# A nanobody against a bacterial M67 family metallopeptidase

A glutamate on one helix of this bacterial M67 family metallopeptidase meets two loops of the starting nanobody, pairing with an arginine from one and hydrogen bonding to a tyrosine from the other. Every structure and binding outcome described here is a computational prediction, not an assay result.

Target sequence: MIKLTKEIEQEIRREGEKSYPNECCGVLLGASDAQRVTTVARILPIDNAREQDEQYHRFVISADDFLAAERIARRQELEVVGFYHSHPDHPARPSEYDRAHALPFYSYIIVAVAARVAGAFTSWRLSPASKQFEQEDVDAS

Starting nanobody: QVQLVESGGALVQPGGSLRLSCAASGFIFNVYTARWYRQAPGKEREWVAGMYVGYDVTSYEDSVKGRFTISRDDARNTVYLQMNSLKPEDTAVYYCNVFGDGTYWGQGTQVTVSS

Modelled complex:
């Protein structure tokens, strides 16, 4: 389960709409407990890196971006708990590219943006055993 | 229930070396982010080192760069902090923190650097 406020949900949606027709991406800062409940306290947008690794326009969250987010999180007594990105004109479901580049245990929020309007909002975790994304409940209040 | 157990803390003279270990109690964990923190008496806990397996990078607080090394032994499911050229300022309780299937903290191990 991932928990966030409606304000944080709307911030992610706005980032997706603003970036349309391109993907937005960023880092989720918060905390996790022993019951695998993740609470998001803040997001950190990442500049869209438009490198094409396999001839597709895709976002890459670099090691440098991750380390910078880790520094910010530590100053605020938070931790990096996951990532978010948008799917312009595609469903809010992980692609094969997303699966191949995902890290286990982190939450991956996906927001679908159809014709510049944010819609479906989902969250996923990569299972280390199956190497497949498993959807998790989103509690936005 | 589940906790990390640090060991290897000791009293050592300035210039000495220690190796801290951090192992899970009660389960086998997969380590994707491991960090060491320390807390000196009367001070806030501070980050010392991090190992980020997914990115294949390590990172260190400036005052320990070149002296401390974080590492992992997958076969033993253990995280280490090798501390060389120890200084009195390194005196603290050292805590291991691991992110994986949840977030886990150890109870700490005391390192004292004194002549």
């Amino acid at each position: 389960m991932i928990k966030l406020t409606k304000e944080i949900e709307q911030e992610i949606r706005r980032e997706g709409e603003k970036s349309y027709p391109n993907e937005c991406c960023g880092v989720l800062l918060g905390a996790s407990d022993a019951q695998r409940v993740t609470t998001v306290a803040r997001i950190l947008p990442i500049d869209n890196a438009r490198e094409q690794d396999e001839q597709y326009h895709r976002f890459v969250i670099s090691a440098d971006d991750f380390l910078a987010a880790e520094r910010i999180a530590r100053r605020q007594e938070l931790e990096v708990v996951g990532f978010y990105h948008s799917h312009p004109d595609h469903p809010a479901r992980p692609s094969e590219y997303d699966r191949a580049h995902a890290l286990p245990f982190y939450s991956y929020i996906i927001v679908a943006v159809a014709a510049r309007v944010a819609g479906a909002f989902t969250s996923w975790r990569l299972s280390p055993a199956s190497k497949q994304f498993e959807q998790e409940d989103v509690d936005a209040s | 229930q589940v906790q990390l157990v640090e060991s290897g803390g000791a009293l050592v003279q300035p210039g000495g070396s220690l190796r801290l270990s951090c192992a899970a109690s009660g389960f086998i964990f997969n380590v994707y982010t491991a960090r060491w923190y320390r807390q000196a008496p009367g001070k806030e806990r501070e980050w010392v080192a991090g190992m980020y397996v997914g990115y294949d990078v390590t990172s260190y607080e400036d005052s320990v760069k070149g002296r401390f090394t974080i590492s992992r032994d997958d076969a033993r499911n253990t995280v280490y902090l090798q501390m060389n050229s120890l200084k009195p300022e390194d005196t603290a309780v050292y805590y291991c923190n691991v992110f994986g299937d949840g977030t886990y903290w150890g109870q700490g191990t005391q390192v004292t650097v004194s002549s």

Numbering runs sequentially along each chain. The glutamate is target Glu70, and its nanobody partners are Arg35 in CDR1 and Tyr52 in CDR2. Nearby, nanobody Tyr55 lies against target Ser62, Ala63, Phe66 and Leu103, while CDR1 and CDR3 flank target Phe105. Each mutant is compared with the parent sequence, meaning the best design so far, and all mutations are in the nanobody.

## 1. Position 34

Mutating Ala34 to Leu in CDR1 leaves predicted binding essentially unchanged. Neither side chain keeps a lasting contact with the target, so the extra bulk seems to find nothing to bind. Nanobody Arg35 gains a salt bridge to target Glu79, without evident benefit. Ala34 stays.

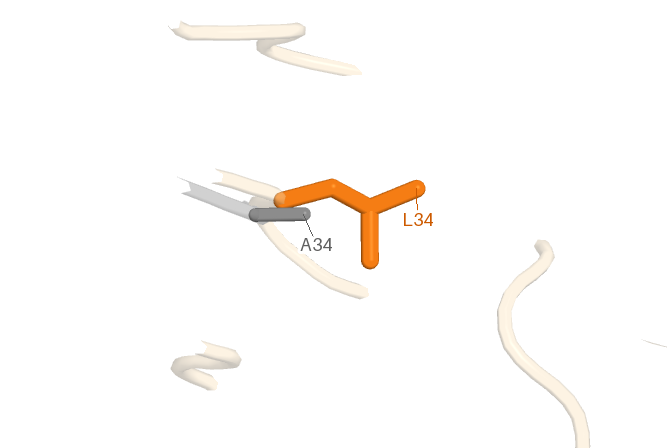
Ala34 to Leu, with the old side chain gray and the new one orange; target residues, blue in these close-ups, are too distant to be drawn here. Dashes in these pictures mark polar contacts in a single prediction; the discussion ignores those that don't recur across predictions.

## 2. Positions 30, 33 and 101

With Asn30 to Ile, Thr33 to Trp and Asp101 to Gln, predicted affinity falls. Neutral Gln101 loses the salt bridge that the CDR3 aspartate makes with target Arg36. In CDR1, Trp33 trades a hydrogen bond to target Tyr106 for contact with Glu79, and Ile30 slips away from target Phe105. The lost polar bonds may explain the result, and the mutant is discarded.

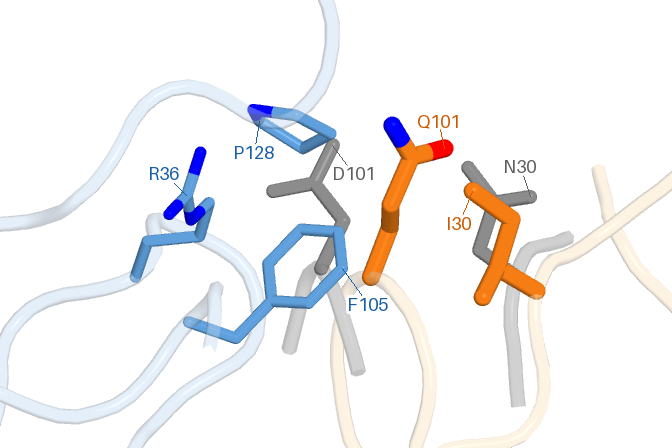
Asp101 to Gln and Asn30 to Ile, with target Arg36, Phe105 and Pro128.

## 3. Position 35

Arg35 to Leu is predicted to weaken binding severely, and no reliable model of the complex emerges. Leucine is too short and nonpolar to replace the salt bridge to target Glu70. Since this is a single mutation, it suggests that the arginine anchors the interface. The parent sequence keeps it.

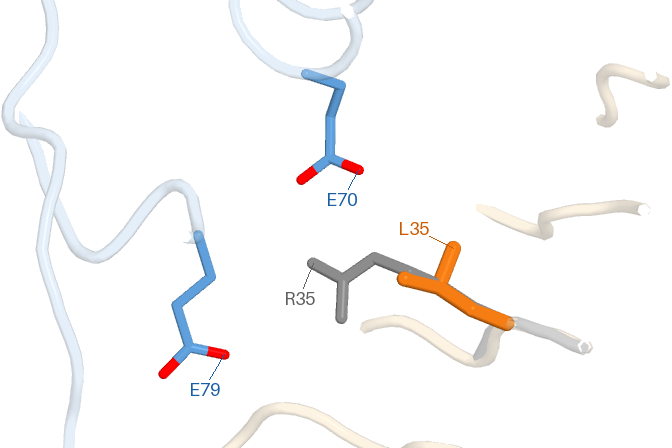
Arg35 to Leu, laid onto the parent's pose, with target Glu70 and Glu79.

## 4. Position 55

Changing Tyr55 to Phe improves predicted binding. The CDR2 ring keeps its contacts with target Ser62, Ala63, Phe66 and Leu103 and now also reaches Ile61. The patch is largely nonpolar, and losing a hydroxyl that has no bonding partner in the starting model may let the ring settle better. This mutant becomes the parent sequence.

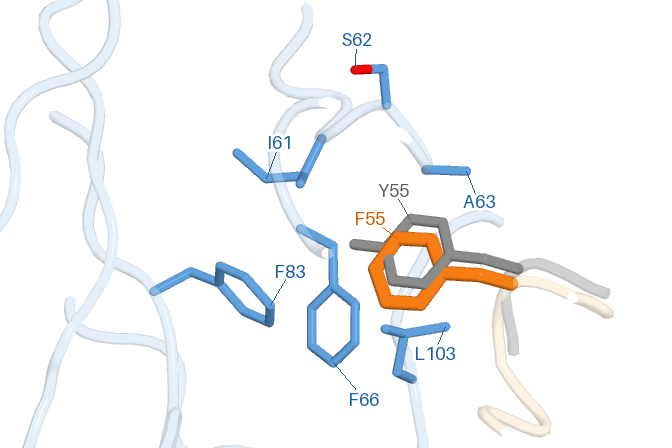
Tyr55 to Phe, among target Ile61, Ser62, Ala63, Phe66, Phe83 and Leu103.

## 5. Positions 33, 99 and 100

Together, Thr33 to Leu, Phe99 to Ile and Gly100 to Met sharply reduce predicted binding. In the parent, Phe99 of CDR3 rests against target Val81 and Tyr106, whereas Ile99 meets Phe105 instead. Leu33 and Met100 only graze the target, and nanobody Thr103 loses its hydrogen bond to target Glu79. CDR3 may sit less well without its ring or its glycine. None of these mutations is kept.

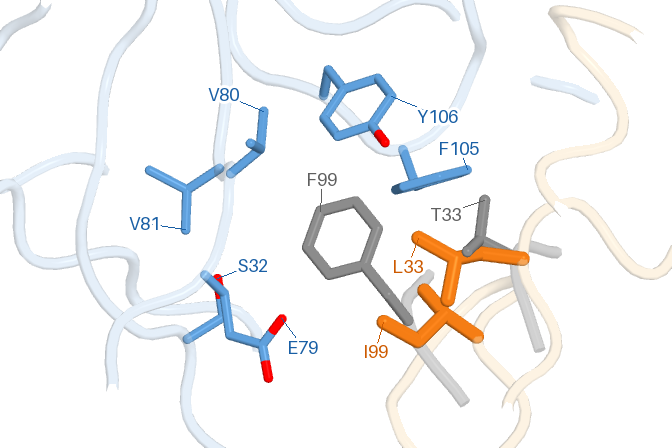
Phe99 to Ile and Thr33 to Leu, with target Ser32, Glu79, Val80, Val81, Phe105 and Tyr106.

## 6. Position 102

The predicted effect of Gly102 to Tyr is neutral. The CDR3 glycine only brushes target Ser32 and Asp33, while the tyrosine lies against both and against target Ala34. Nanobody Thr103 meanwhile lets go of target Glu79, so gains and losses may cancel. Gly102 remains.

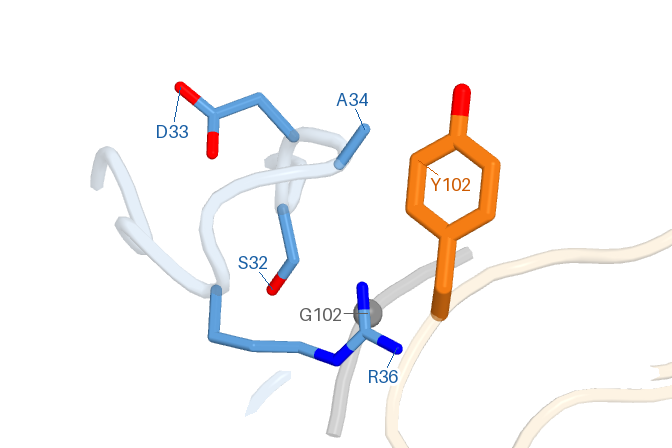
Gly102 to Tyr, beside target Ser32, Asp33, Ala34 and Arg36.

## 7. Position 103

Thr103 to Ser makes no appreciable difference to predicted affinity. The CDR3 threonine hydrogen bonds to target Glu79, and the smaller serine makes only fleeting contact with Glu79 and Ser32. That bond therefore appears dispensable. The parent sequence is retained.

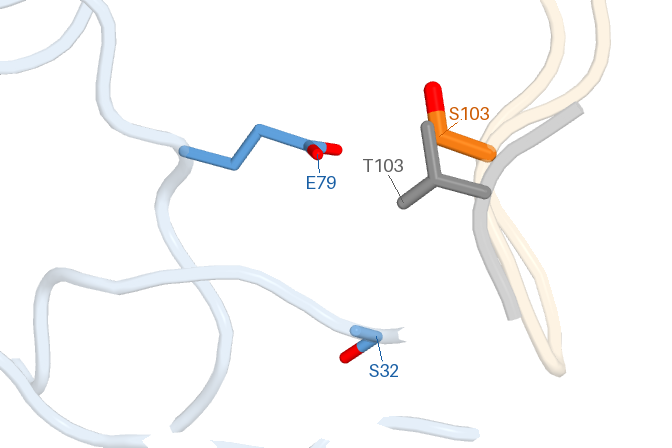
Thr103 to Ser, with target Ser32 and Glu79.

## 8. Positions 52, 103 and 104

Combining Tyr52 to Trp, Thr103 to Leu and Tyr104 to Trp is predicted to destabilize the complex greatly. The nanobody shifts on the target. Trp52 still meets target Phe66 and Glu70 but lacks the tyrosine's contact with Leu67 and its hydrogen bond to Glu70. In CDR3, the new leucine and tryptophan lose touch with target Glu79 and Ala34, respectively. The larger side chains may not fit the original pose, and all are dropped.

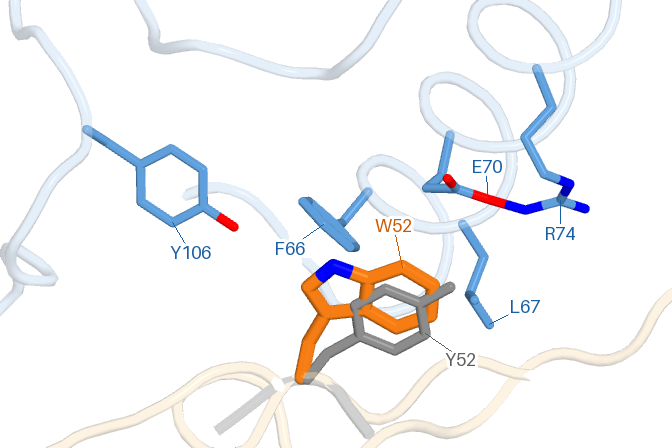
Tyr52 to Trp, with target Phe66, Leu67, Glu70, Arg74 and Tyr106.

## 9. Positions 54, 57 and 100

Predicted affinity falls steeply with Gly54 to Ile, Val57 to Phe and Gly100 to Phe. In the parent, the glycines lie close to target Leu103 and Phe105, respectively, and Val57 touches target Leu67. The mutant has no dependable bound structure to inspect, although crowding or lost backbone flexibility is plausible. The parent sequence stands.

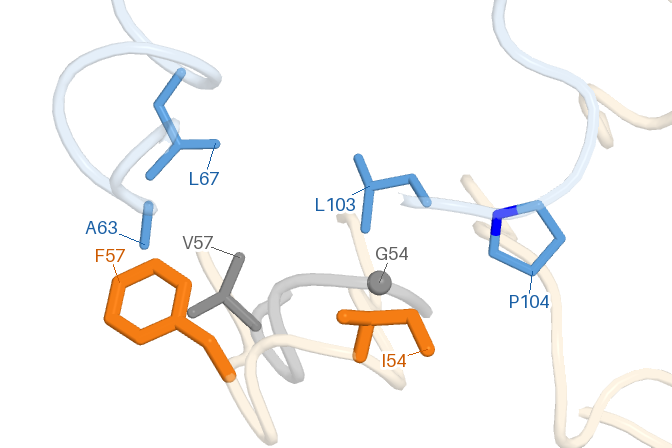
Val57 to Phe and Gly54 to Ile, with target Ala63, Leu67, Leu103 and Pro104.

## 10. Positions 32, 52 and 103

Tyr32 to Trp, Tyr52 to Arg and Thr103 to Ile have a strongly negative predicted effect, again with no trustworthy placement of the nanobody. The parent's tyrosines cover target Phe105 and the helix face formed by Phe66, Leu67 and Glu70. A charged arginine may suit that partly nonpolar face poorly, but its effect cannot be separated from the others. The mutant is set aside.

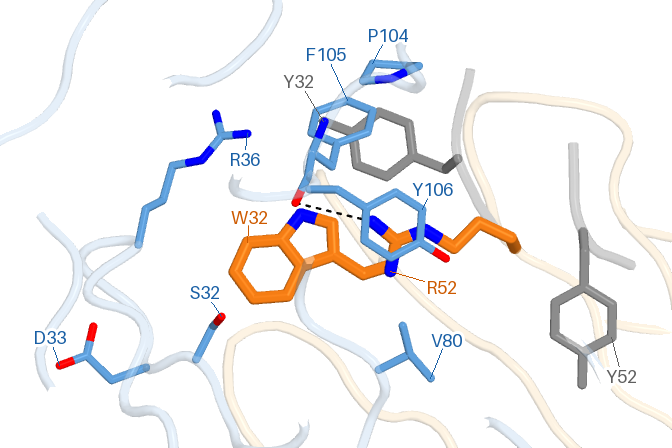
Tyr52 to Arg and Tyr32 to Trp, with target Ser32, Asp33, Arg36, Val80, Pro104, Phe105 and Tyr106.

## 11. Positions 31, 55 and 101

Val31 to Ile, Phe55 to Trp and Asp101 to Tyr are jointly predicted to strengthen binding. Trp55 reaches further, to target Phe83 and Tyr106, and hydrogen bonds to the backbone of target Ile61, a role suited to an indole NH. Tyr101 keeps the aspartate's contacts with target Arg36 and Phe105. Ile31 gives up the valine's contacts with target Pro104 and Phe105, but nanobody Tyr32 and Phe29 gain them, respectively. All three mutations enter the parent sequence.

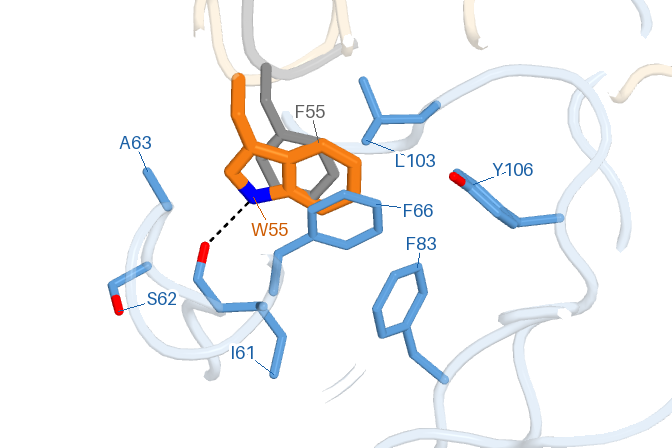
Phe55 to Trp, among target Ile61, Ser62, Ala63, Phe66, Phe83, Leu103 and Tyr106.

## 12. Positions 29, 55 and 101

Predicted binding is reduced by Phe29 to Ser, Trp55 to Tyr and Tyr101 to Asp. Ser29 loses most of the ring's contact with target Phe105 and Pro128. Tyr55 retains the bond to target Ile61 but not the reach to Phe83 and Tyr106, and Asp101 misses target Arg36. Each side chain shrinks, probably burying less surface. The parent sequence is unchanged.

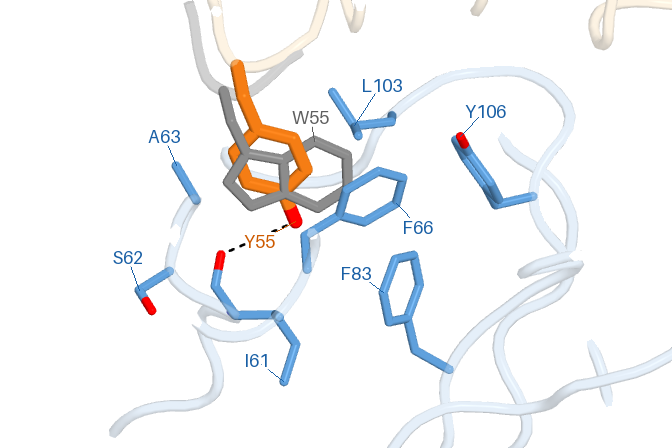
Trp55 to Tyr, with target Ile61, Ser62, Ala63, Phe66, Phe83, Leu103 and Tyr106.

## 13. Position 54

Gly54 to Ser lowers predicted affinity. The serine makes fuller contact with target Leu103, but neighboring Trp55 loses target Tyr106, and the salt bridge from nanobody Arg35 to target Glu79 disappears. Even a small side chain may disturb this part of CDR2, so glycine stays.

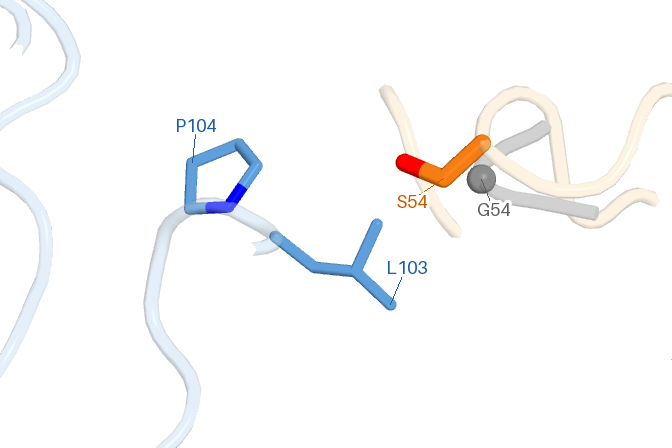
Gly54 to Ser, next to target Leu103 and Pro104.

## 14. Position 101

On its own, Tyr101 to Asp is predicted to weaken binding. The aspartate forms a salt bridge with target Arg36 and still touches Phe105. In this background, a ring lying against both residues seems worth more than the charge pair, perhaps because an aspartate is costly to strip of water. Tyr101 is retained.

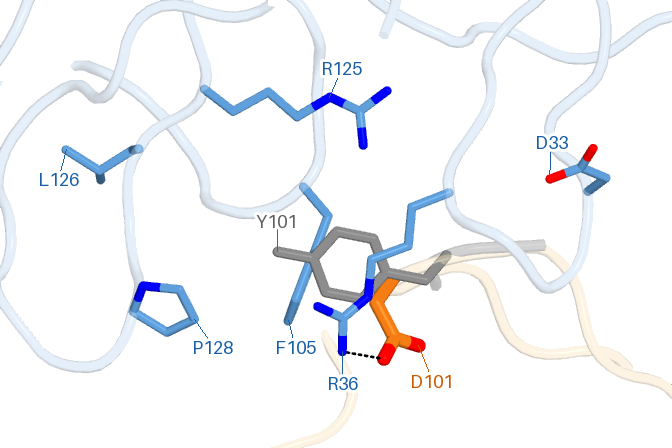
Tyr101 to Asp, with target Asp33, Arg36, Phe105, Arg125, Leu126 and Pro128.

## 15. Positions 55, 101 and 102

For Trp55 to Tyr, Tyr101 to Asp and Gly102 to Asp, the predicted effect is negative. Tyr55 lacks the tryptophan's bond to target Ile61 and its contact with Tyr106, and Asp101 drifts from target Arg36 and Phe105. Asp102 sits against target Asp33, where like charges may repel. The mutant is not carried forward.

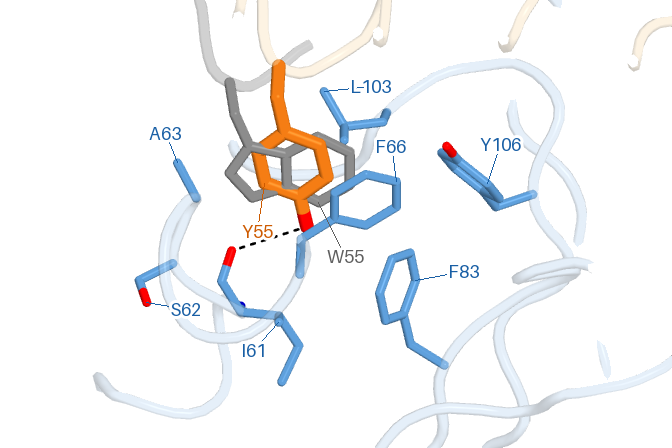
Trp55 to Tyr, shown with target Ile61, Ser62, Ala63, Phe66, Phe83, Leu103 and Tyr106.

## 16. Positions 32, 55 and 101

Tyr32 to Arg, Trp55 to Tyr and Tyr101 to Asp are predicted to stabilize the complex. Where Tyr32 rests on target Pro104 and Phe105, Arg32 lies along Phe105 and Tyr106 and hydrogen bonds to the Phe105 backbone. Tyr55 keeps the bond to target Ile61, Asp101 pairs with target Arg36, and nanobody Tyr52 moves its hydrogen bond from target Glu70 to Arg74.

The mutations at 55 and 101 also occur in mutants 12 and 15, where predicted affinity falls. Arg32 is thus the likeliest source of the gain, though it is never tested alone. This mutant becomes the parent sequence.

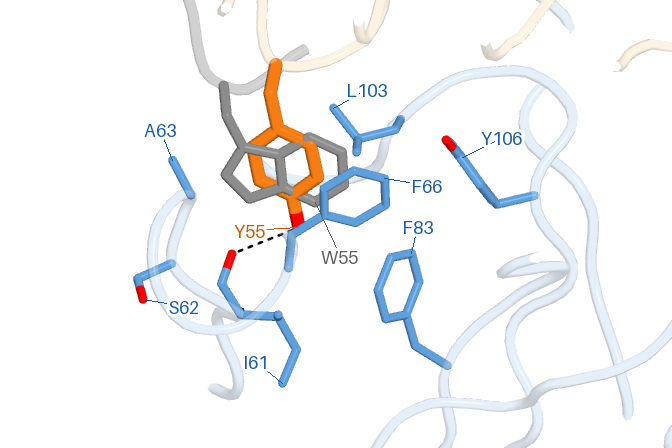
Trp55 to Tyr, surrounded by target Ile61, Ser62, Ala63, Phe66, Phe83, Leu103 and Tyr106.

## 17. Positions 33, 55 and 99

Thr33 to Asn, Tyr55 to His and Phe99 to Tyr cause a large drop in predicted affinity. The smaller, more polar His55 keeps target Phe66 and Leu103 but loses Ile61, Ser62 and Ala63. Asn33 only skims the surface. Tyr99 gains a hydrogen bond to target Ser32, yet nanobody Gly102 loses its backbone bond to that residue. Poorer fit in both CDR2 and CDR3 may contribute, and the mutant is discarded.

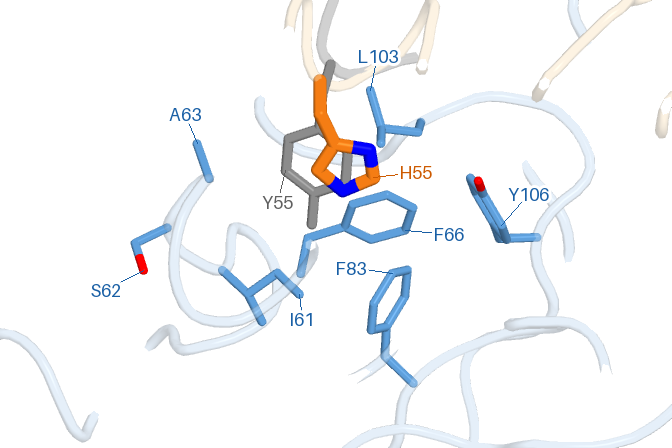
Tyr55 to His, with target Ile61, Ser62, Ala63, Phe66, Phe83, Leu103 and Tyr106.

## 18. Position 54

With Gly54 to Arg, predicted binding is reduced. The arginine touches target Leu103 and hydrogen bonds to the backbone of target His101. However, nanobody Arg32 loses its bond to target Phe105, and Tyr55 loses target Leu103. As with serine, a side chain here appears to unsettle existing contacts. Gly54 is kept.

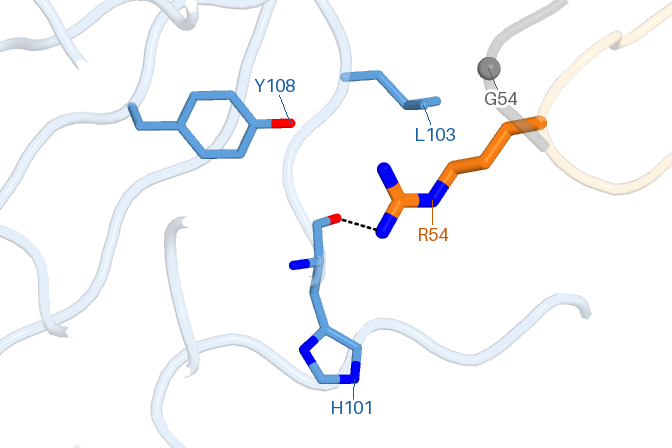
Gly54 to Arg, with target His101, Leu103 and Tyr108.

## The resulting design

Mutant 16 is the best overall, with a confidently modelled interface and predicted binding far better than at the start. Positions 55 and 101 have returned to their original residues, so the only net mutations are Val31 to Ile and Tyr32 to Arg.

Final nanobody: QVQLVESGGALVQPGGSLRLSCAASGFIFNIRTARWYRQAPGKEREWVAGMYVGYDVTSYEDSVKGRFTISRDDARNTVYLQMNSLKPEDTAVYYCNVFGDGTYWGQGTQVTVSS

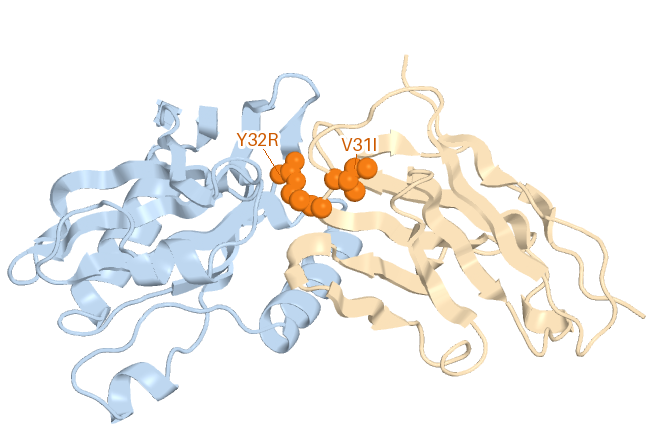
The final complex, with the target pale blue, the nanobody pale orange and side chains that differ from the start as orange spheres.

## What this target wants from a binder

The predictions favor an arginine at nanobody position 35, pairing with target Glu70 and Glu79, and a tyrosine at 52, across the helix that bears target Phe66 and Leu67. Position 55 suits a large aromatic ring against target Ala63, Phe66 and Leu103, with Phe, Trp and Tyr each serving in an improved mutant. At 32, arginine appears to suit target Phe105 and Tyr106, offering both a long side chain and a bond to the backbone. Position 101 can meet target Arg36 with aspartate or tyrosine, and the one direct comparison favors tyrosine.

The predictions argue against replacing Arg35 with a nonpolar residue or adding a side chain at Gly54. Replacing Thr33, Tyr52, Phe99 or Gly100 also looks risky, although that evidence comes only from combined mutations. A new contact is of little use if it displaces those already holding the interface together.